# Fitting a nanobody to an anti-sigma factor antagonist

A surface that mixes nonpolar side chains with lysine and arginine poses a chemical problem: a binder must cover the oily parts while accommodating charges that are costly to remove from water. The site considered here, on an anti-sigma factor antagonist from Alphaproteobacteria, is such a surface. All structures and binding outcomes below are computed, not measured.

Target sequence: MNMTEEMRGEVLVLRLAEARLDASKAPALREELIRRVEAGHDRIVLDLSATEFMDSSGLGALVSGLKRMGARGTLAIAGAQGAVARLFQLTRMDRVFALHPSTDAALAQFGV

Starting nanobody: QVQLQESGGGLVQAGGSLRLSCAASGNTSSILIMGWYRQAPGKEREFVAGINIQGGTDYADSVKGRFTISRDNAKNTVYLQMNSLKPEDTAVYYCAVDTFDPDPGMLITDYWGQGTQVTVSS

Predicted structure:
């Protein structure tokens, strides 16, 4: 999984470097998200600005991470655009995920 | 399948308070959002309040500051505390949940309770 991570204060920033988040990548993303939630990260920004395509498998991985975190924390999505942003709207997942235009915007909401 | 059981409706004087409850059962692990809608006679059903699994809340402008949504995740139960009630709050209140199924349709499936009557007398 092509992904980088960085701590910004208490916020873990994960930047996905995958142009496509489909069935071939979704299991790995799910595993990476759950591992960090189980390690105690309750403030996560996932930057999707490099992702050009996402399907139901990718969205399912995000939902799995969200369910594992529950009400204890926030999984914010940054930089979703084009087809990816449309997928969040069509599935109404913009009502569930905190969506931001950029990682910096998401960090500002955490006070970082 | 998700089943919803509402309670707490009734008759109350203007300025009074009520607390609605909605307990979810069945496949509750699929629930991402729980909320309340209402329908007054002759009007369309309208959103009142919602809470997602991250604790994020949303309210209709007409109830902000007067109504509070909360949940007990252990009981899969959502509550609506309604304070400073007005005659225009009179309606049937419906509990609703949104569920997500990633297989293969990416379906959001809404489940609804039977509704509970709230009547606010002047």
């Amino acid at each position: 999984m092509n992904m980088t991570e960085e701590m910004r204060g208490e916020v873990l920033v994960l930047r996905l470097a995958e142009a496509r988040l489909d069935a071939s990548k979704a299991p790995a993303l799910r595993e990476e998200l759950i591992r960090r939630v189980e390690a105690g990260h309750d403030r996560i920004v996932l930057d999707l600005s490099a992702t050009e395509f996402m399907d139901s498998s990718g969205l399912g991985a995000l939902v799995s991470g969200l369910k594992r975190m529950g009400a204890r924390g926030t999984l914010a999505i940054a930089g979703a655009q084009g087809a990816v942003a449309r997928l969040f709207q069509l599935t109404r997942m913009d009502r569930v995920f905190a969506l931001h235009p950029s990682t910096d915007a998401a960090l500002a909401q955490f006070g970082v | 399948q998700v089943q919803l059981q509402e309670s707490g409706g009734g008759l109350v004087q203007a300025g009074g308070s009520l607390r609605l409850s909605c307990a979810a059962s069945g496949n509750t692990s699929s629930i991402l959002i729980m909320g309340w809608y209402r329908q007054a006679p002759g009007k369309e059903r309208e959103f009142v309040a919602g809470i997602n699994i991250q604790g994020g809340t949303d309210y209709a402008d007409s109830v902000k500051g007067r109504f509070t949504i909360s949940r007990d995740n252990a009981k899969n139960t959502v509550y609506l505390q309604m304070n400073s009630l007005k005659p225009e709050d009179t309606a049937v209140y419906y509990c609703a949940v949104d569920t997500f199924d990633p297989d293969p349709g990416m379906l959001i499936t809404d489940y609804w309770g039977q509704g509970t009557q709230v009547t606010v007398s002047s």

Numbering is sequential along each chain and follows no antibody scheme. Target residues are always labelled as such; all others belong to the nanobody. Each variant is made from, and compared with, the best design so far, called the incumbent.

## CDR1 and CDR3 around the target helices

Variant Leu32Tyr is predicted to behave as a compromised binder. Leu32, in CDR1, rests against target Val63, Lys67, Met93 and Val96. A bulky phenol may not fit this largely nonpolar patch, but the variant yields no reliable pose in which to check.

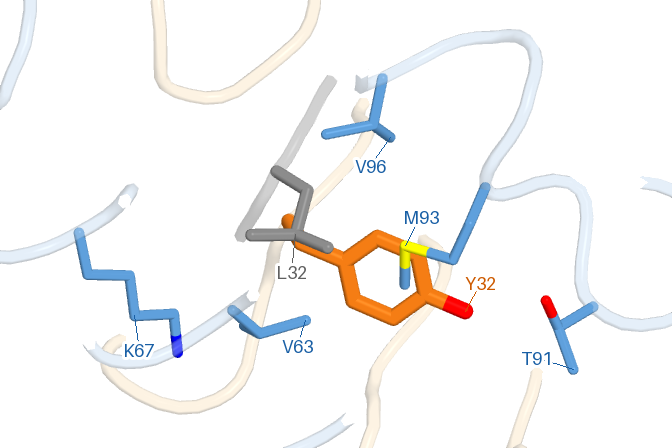
Leu32Tyr near target Val63, Lys67, Met93 and Val96, with the old side chain gray, the new one orange and target residues blue. In every panel, a dashed line is a polar contact in that particular model; the text follows the consensus of the predictions, so the two can differ.

If Asp98Ser is made in CDR3, the nanobody is expected to bind better. Aspartate forms a salt bridge with target Arg95, whereas serine only grazes target Arg92. The bridge may not repay the cost of stripping water from a carboxylate. This variant becomes the incumbent.

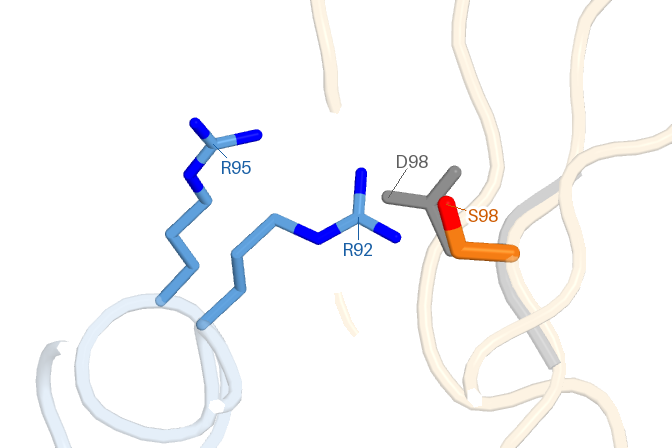
Asp98Ser beside target Arg92 and Arg95.

With Thr28Ile in place, predicted binding is about the same as the incumbent's. Neither side chain makes a lasting target contact from this CDR1 position, so the added hydrocarbon apparently has nothing to cover. Thr28 stays.

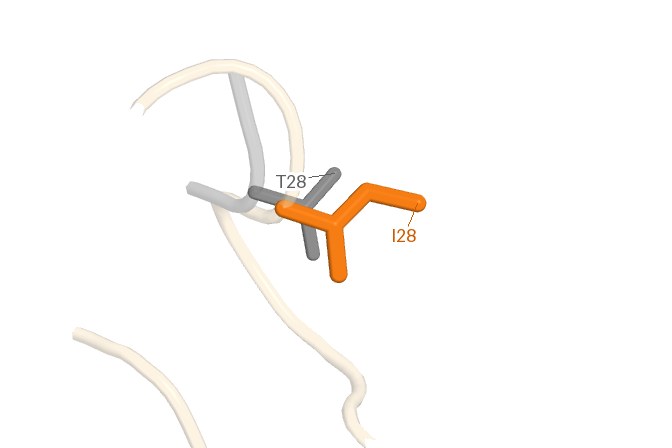
Thr28Ile, with no target residue close enough to draw.

Bearing Ile108Leu in CDR3, the nanobody is predicted to bind more strongly. Isoleucine lies against target Thr91 and Arg92, and leucine against target Arg92 and Met93; nearby, Met106 gains contact with target Asp55. The altered shape may let the loop settle more comfortably. The mutation is carried forward.

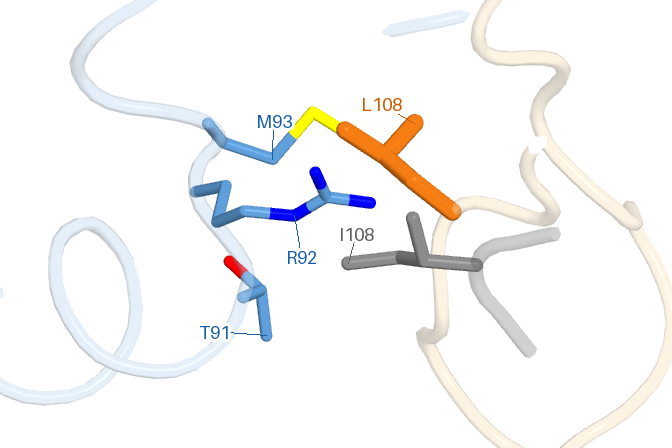
Ile108Leu beside target Thr91, Arg92 and Met93.

What Pro104Ser does to predicted binding is strengthen it. Neither residue steadily touches the target, but their CDR3 neighbors shift: Leu107 meets target Ser56, while Met106 leaves target Asp55, Ser56 and Leu87. Removing proline's ring plausibly frees the backbone to take a more suitable path. Ser104 joins the incumbent.

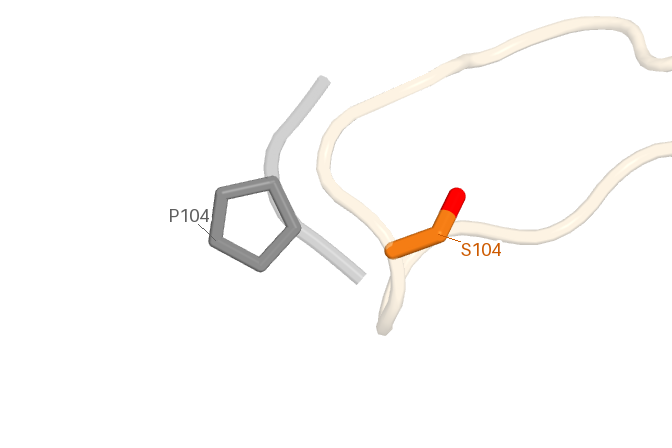
Pro104Ser, with the old binder laid onto the new pose and no target residue close enough to draw.

## The target's arginines and the adjoining nonpolar patch

Variant Ile33Arg is predicted to behave as a severely compromised binder. Ile33, in CDR1, covers target Arg95 and Val96. Arginine still touches target Arg95 and hydrogen-bonds to its backbone, but loses the valine, while Asn52 and Gln54 each lose a hydrogen bond to the target backbone. Those losses, and the closeness of two positive charges, probably outweigh the contacts gained elsewhere.

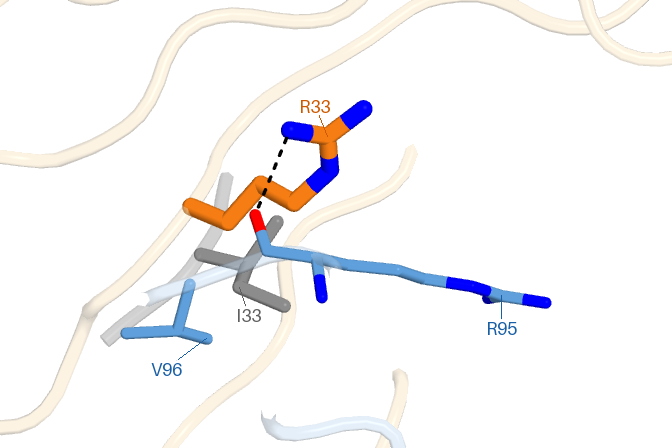
Ile33Arg beside target Arg95 and Val96.

If Ser98Glu is made, the nanobody is expected to bind worse. Glutamate restores the salt bridge to target Arg95, but Asp110 loses its own to target Arg92, and Leu107 loses contacts too. Serine has now outperformed both acids, suggesting that a carboxylate here costs more than its ion pair returns.

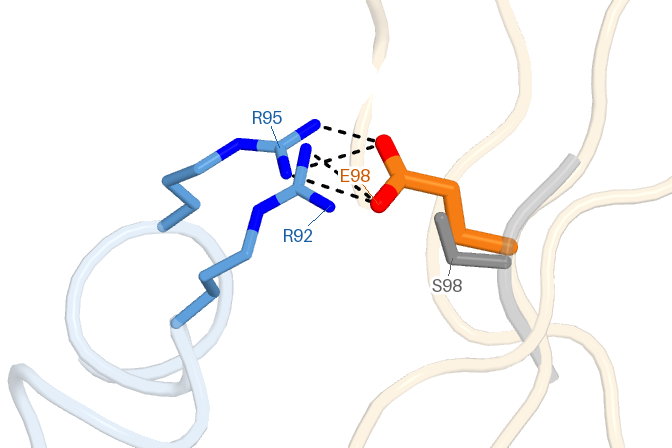
Ser98Glu beside target Arg92 and Arg95.

With Phe100Leu in place, predicted binding is far weaker than the incumbent's. This CDR3 ring spans target Gly60, Val63 and Met93; leucine reaches only the latter two. Although Met106 picks up nearby contacts, Leu32 loses target Val63 and Met93. The broad ring seems both to cover the helix where glycine leaves room and to support CDR1 packing.

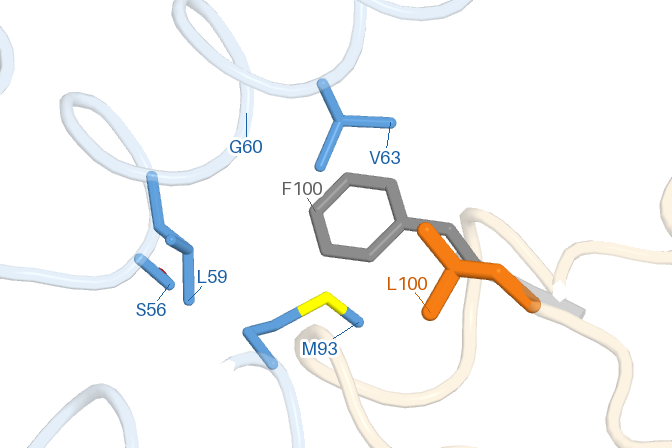
Phe100Leu among target Leu59, Gly60, Val63 and Met93.

Bearing Asp110Gln in CDR3, the nanobody is predicted to bind less strongly. The salt bridge to target Arg92 disappears, and neutral glutamine finds no stable partner. Unlike the acid at position 98, this one appears to earn its place.

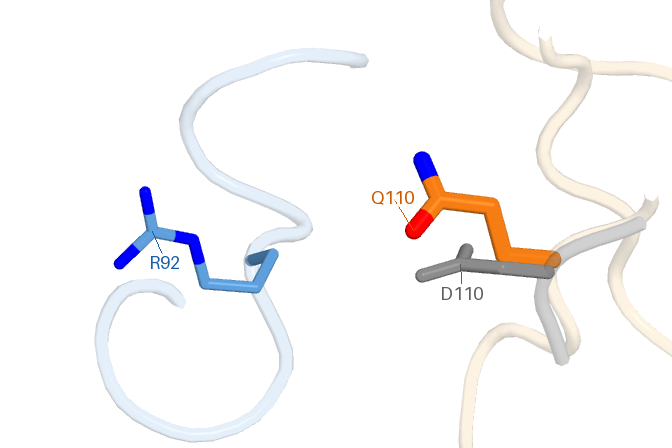
Asp110Gln beside target Arg92.

The predicted effect of Leu32Ile is to weaken binding sharply. Isoleucine keeps target Met93 and Val96 but loses target Val63. Because the two side chains are isomers, the result points to shape: branching next to the backbone seems to fit poorly here.

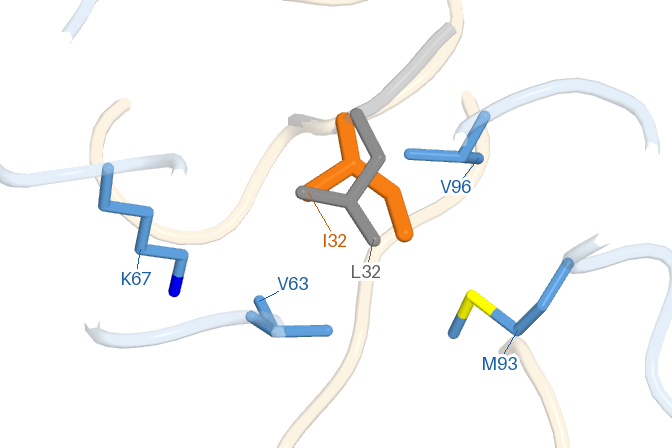
Leu32Ile among target Val63, Lys67, Met93 and Val96.

Variant Leu32Glu is modelled as a much poorer binder. No trustworthy pose emerges, but placing a charge against target Val63, Met93 and Val96 would probably be costly. Leucine remains, preferred to an aromatic residue, an isomer and an acid.

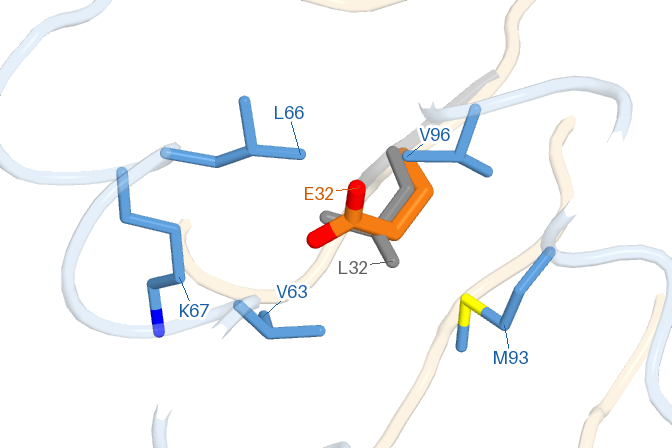
Leu32Glu laid onto the earlier design's pose, near target Val63, Met93 and Val96.

## CDR2, CDR3 and the target backbone

If Gln54Val is made in CDR2, the nanobody is expected to bind far worse. Glutamine lies against target Leu66 and Thr74 and hydrogen-bonds to the backbone of target Leu75 and Val96. Valine's short, nonpolar side chain cannot make such bonds, a likely explanation, although its pose is uncertain.

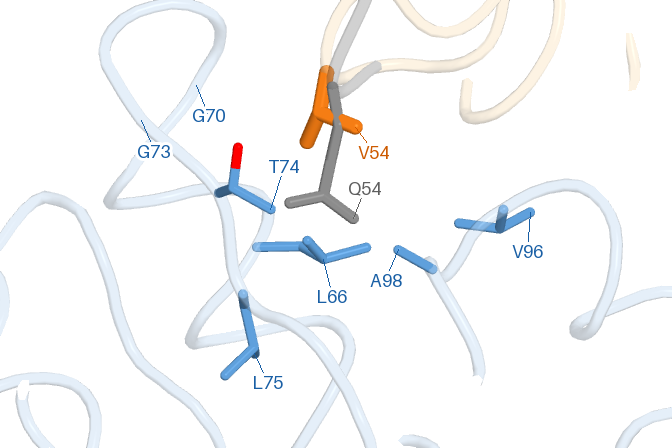
Gln54Val laid onto the earlier design's pose, near target Leu66, Thr74, Leu75 and Val96.

With Gln54Arg in place, computed binding is much weaker than the incumbent's. Arginine touches target Leu66 and Ala98 and keeps the bond to target Val96, but loses target Thr74 and Leu75. Length and polarity seem insufficient: glutamine's amide both donates and accepts hydrogen bonds, whereas the larger guanidinium only donates.

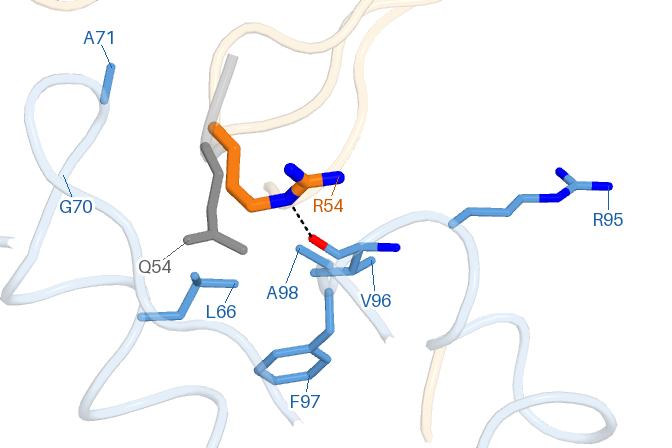
Gln54Arg among target Leu66, Val96 and Ala98.

Bearing Leu108Val, the nanobody is predicted to bind more strongly. Valine gives up leucine's contacts with target Arg92 and Met93 and makes no steady ones of its own. Some other contacts also lapse, but Leu107 forms a backbone-to-backbone hydrogen bond with target Thr91, Met106 meets that same residue, and Phe100 reaches target Leu59. The progression from isoleucine through leucine to valine may therefore reflect how CDR3 seats as a whole. Val108 enters the incumbent.

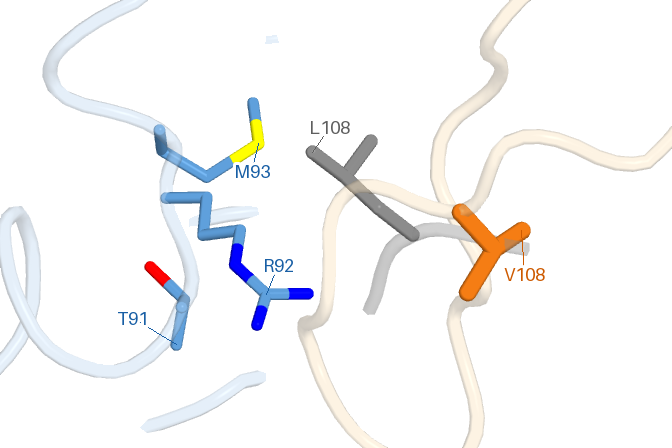
Leu108Val near target Thr91, Arg92 and Met93.

What Asn52Leu does to predicted binding is weaken it. This CDR2 asparagine hydrogen-bonds to the backbone of target Arg95 and rests on target Val96. Leucine merely brushes them, and Ile33 loses contact with both. The small amide may hold this part of the interface together.

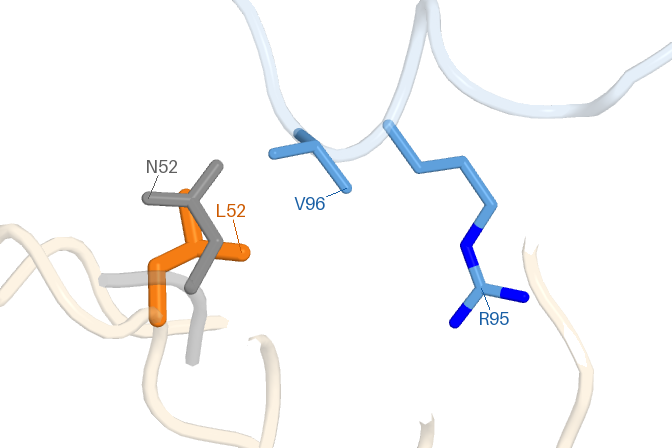
Asn52Leu beside target Arg95 and Val96.

## The edges of the site

Variant Ser29Leu is predicted to behave much like the incumbent. Either side chain at this CDR1 position only skims target Lys67, so leucine probably buries little extra surface.

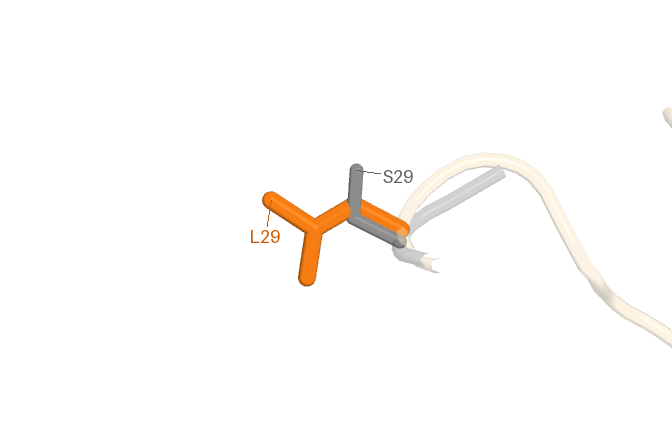
Ser29Leu, with no target residue close enough to draw.

If Ser29Gln is made, the nanobody is expected to bind about equally well. Despite its longer polar arm, glutamine has the same marginal contact with target Lys67. Ser29 stays.

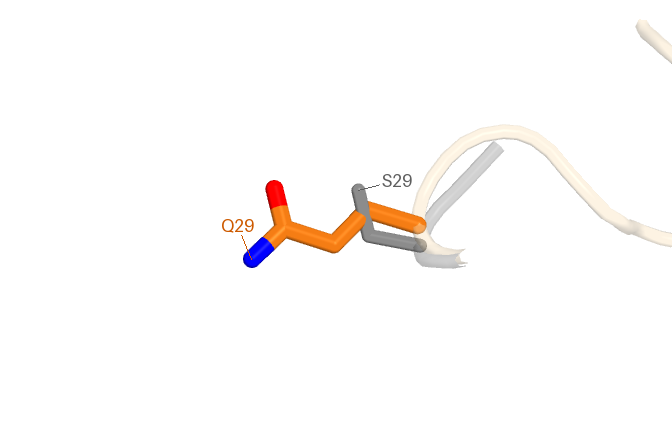
Ser29Gln, with no target residue close enough to draw.

With Met106Arg in CDR3, predicted binding is roughly unchanged. Methionine rests on target Leu90 and Thr91; arginine keeps the threonine contact and hydrogen-bonds to the leucine's backbone. One interaction seems to substitute for another, and Met106 is retained.

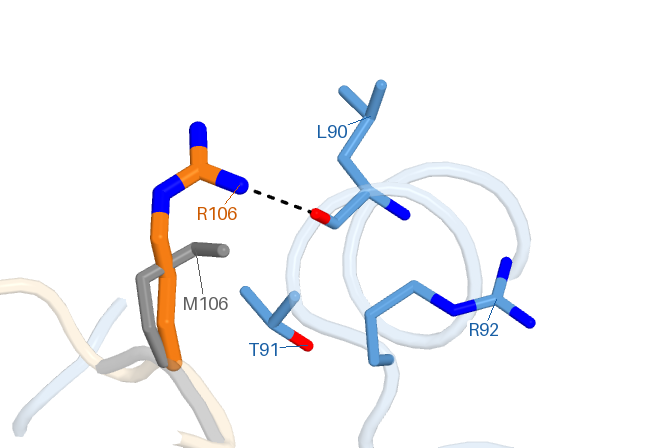
Met106Arg beside target Leu90, Thr91 and Arg92.

## The interface as a whole

The best design carries Asp98Ser, Pro104Ser and Ile108Val, the last reached by way of leucine. It is predicted to bind far better than the starting nanobody, with a confidently modelled interface.

Final sequence: QVQLQESGGGLVQAGGSLRLSCAASGNTSSILIMGWYRQAPGKEREFVAGINIQGGTDYADSVKGRFTISRDNAKNTVYLQMNSLKPEDTAVYYCAVSTFDPDSGMLVTDYWGQGTQVTVSS

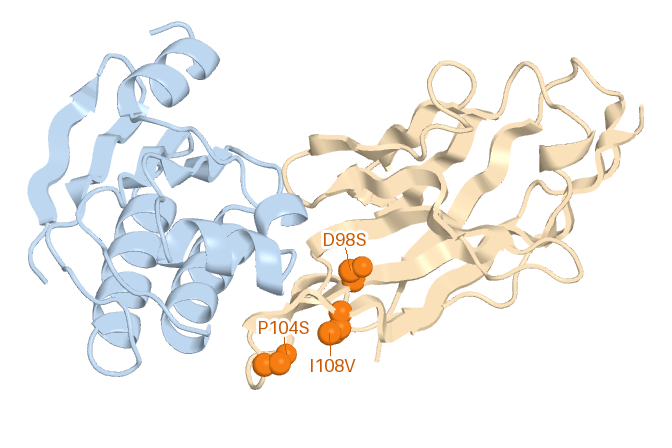
The final complex, with the target pale blue, the binder pale orange and side chains that differ from the start as orange spheres.

The predictions favor a closely fitted nonpolar core: leucine at 32 and an aromatic ring at 100 around target Val63, with isoleucine at 33 against target Arg95 and Val96. Beside this core, they favor amides at 52 and 54 to bond with the target backbone. Aspartate is preferred to glutamine at 110, although its salt bridge is not among the final model's contacts.

Elsewhere in CDR3, they favor small residues that make little contact themselves: serine at 98 and 104, and valine at 108. In that setting, Leu107 bonds to the backbone of target Thr91 and lies against target Arg92, Met93, Arg95 and Val96. Positions 28, 29 and 106 tolerate the replacements tried. The changes to avoid, by these predictions, are reshaping or charging the core, replacing the CDR2 amides, and placing an acid at 98, even when it forms a salt bridge.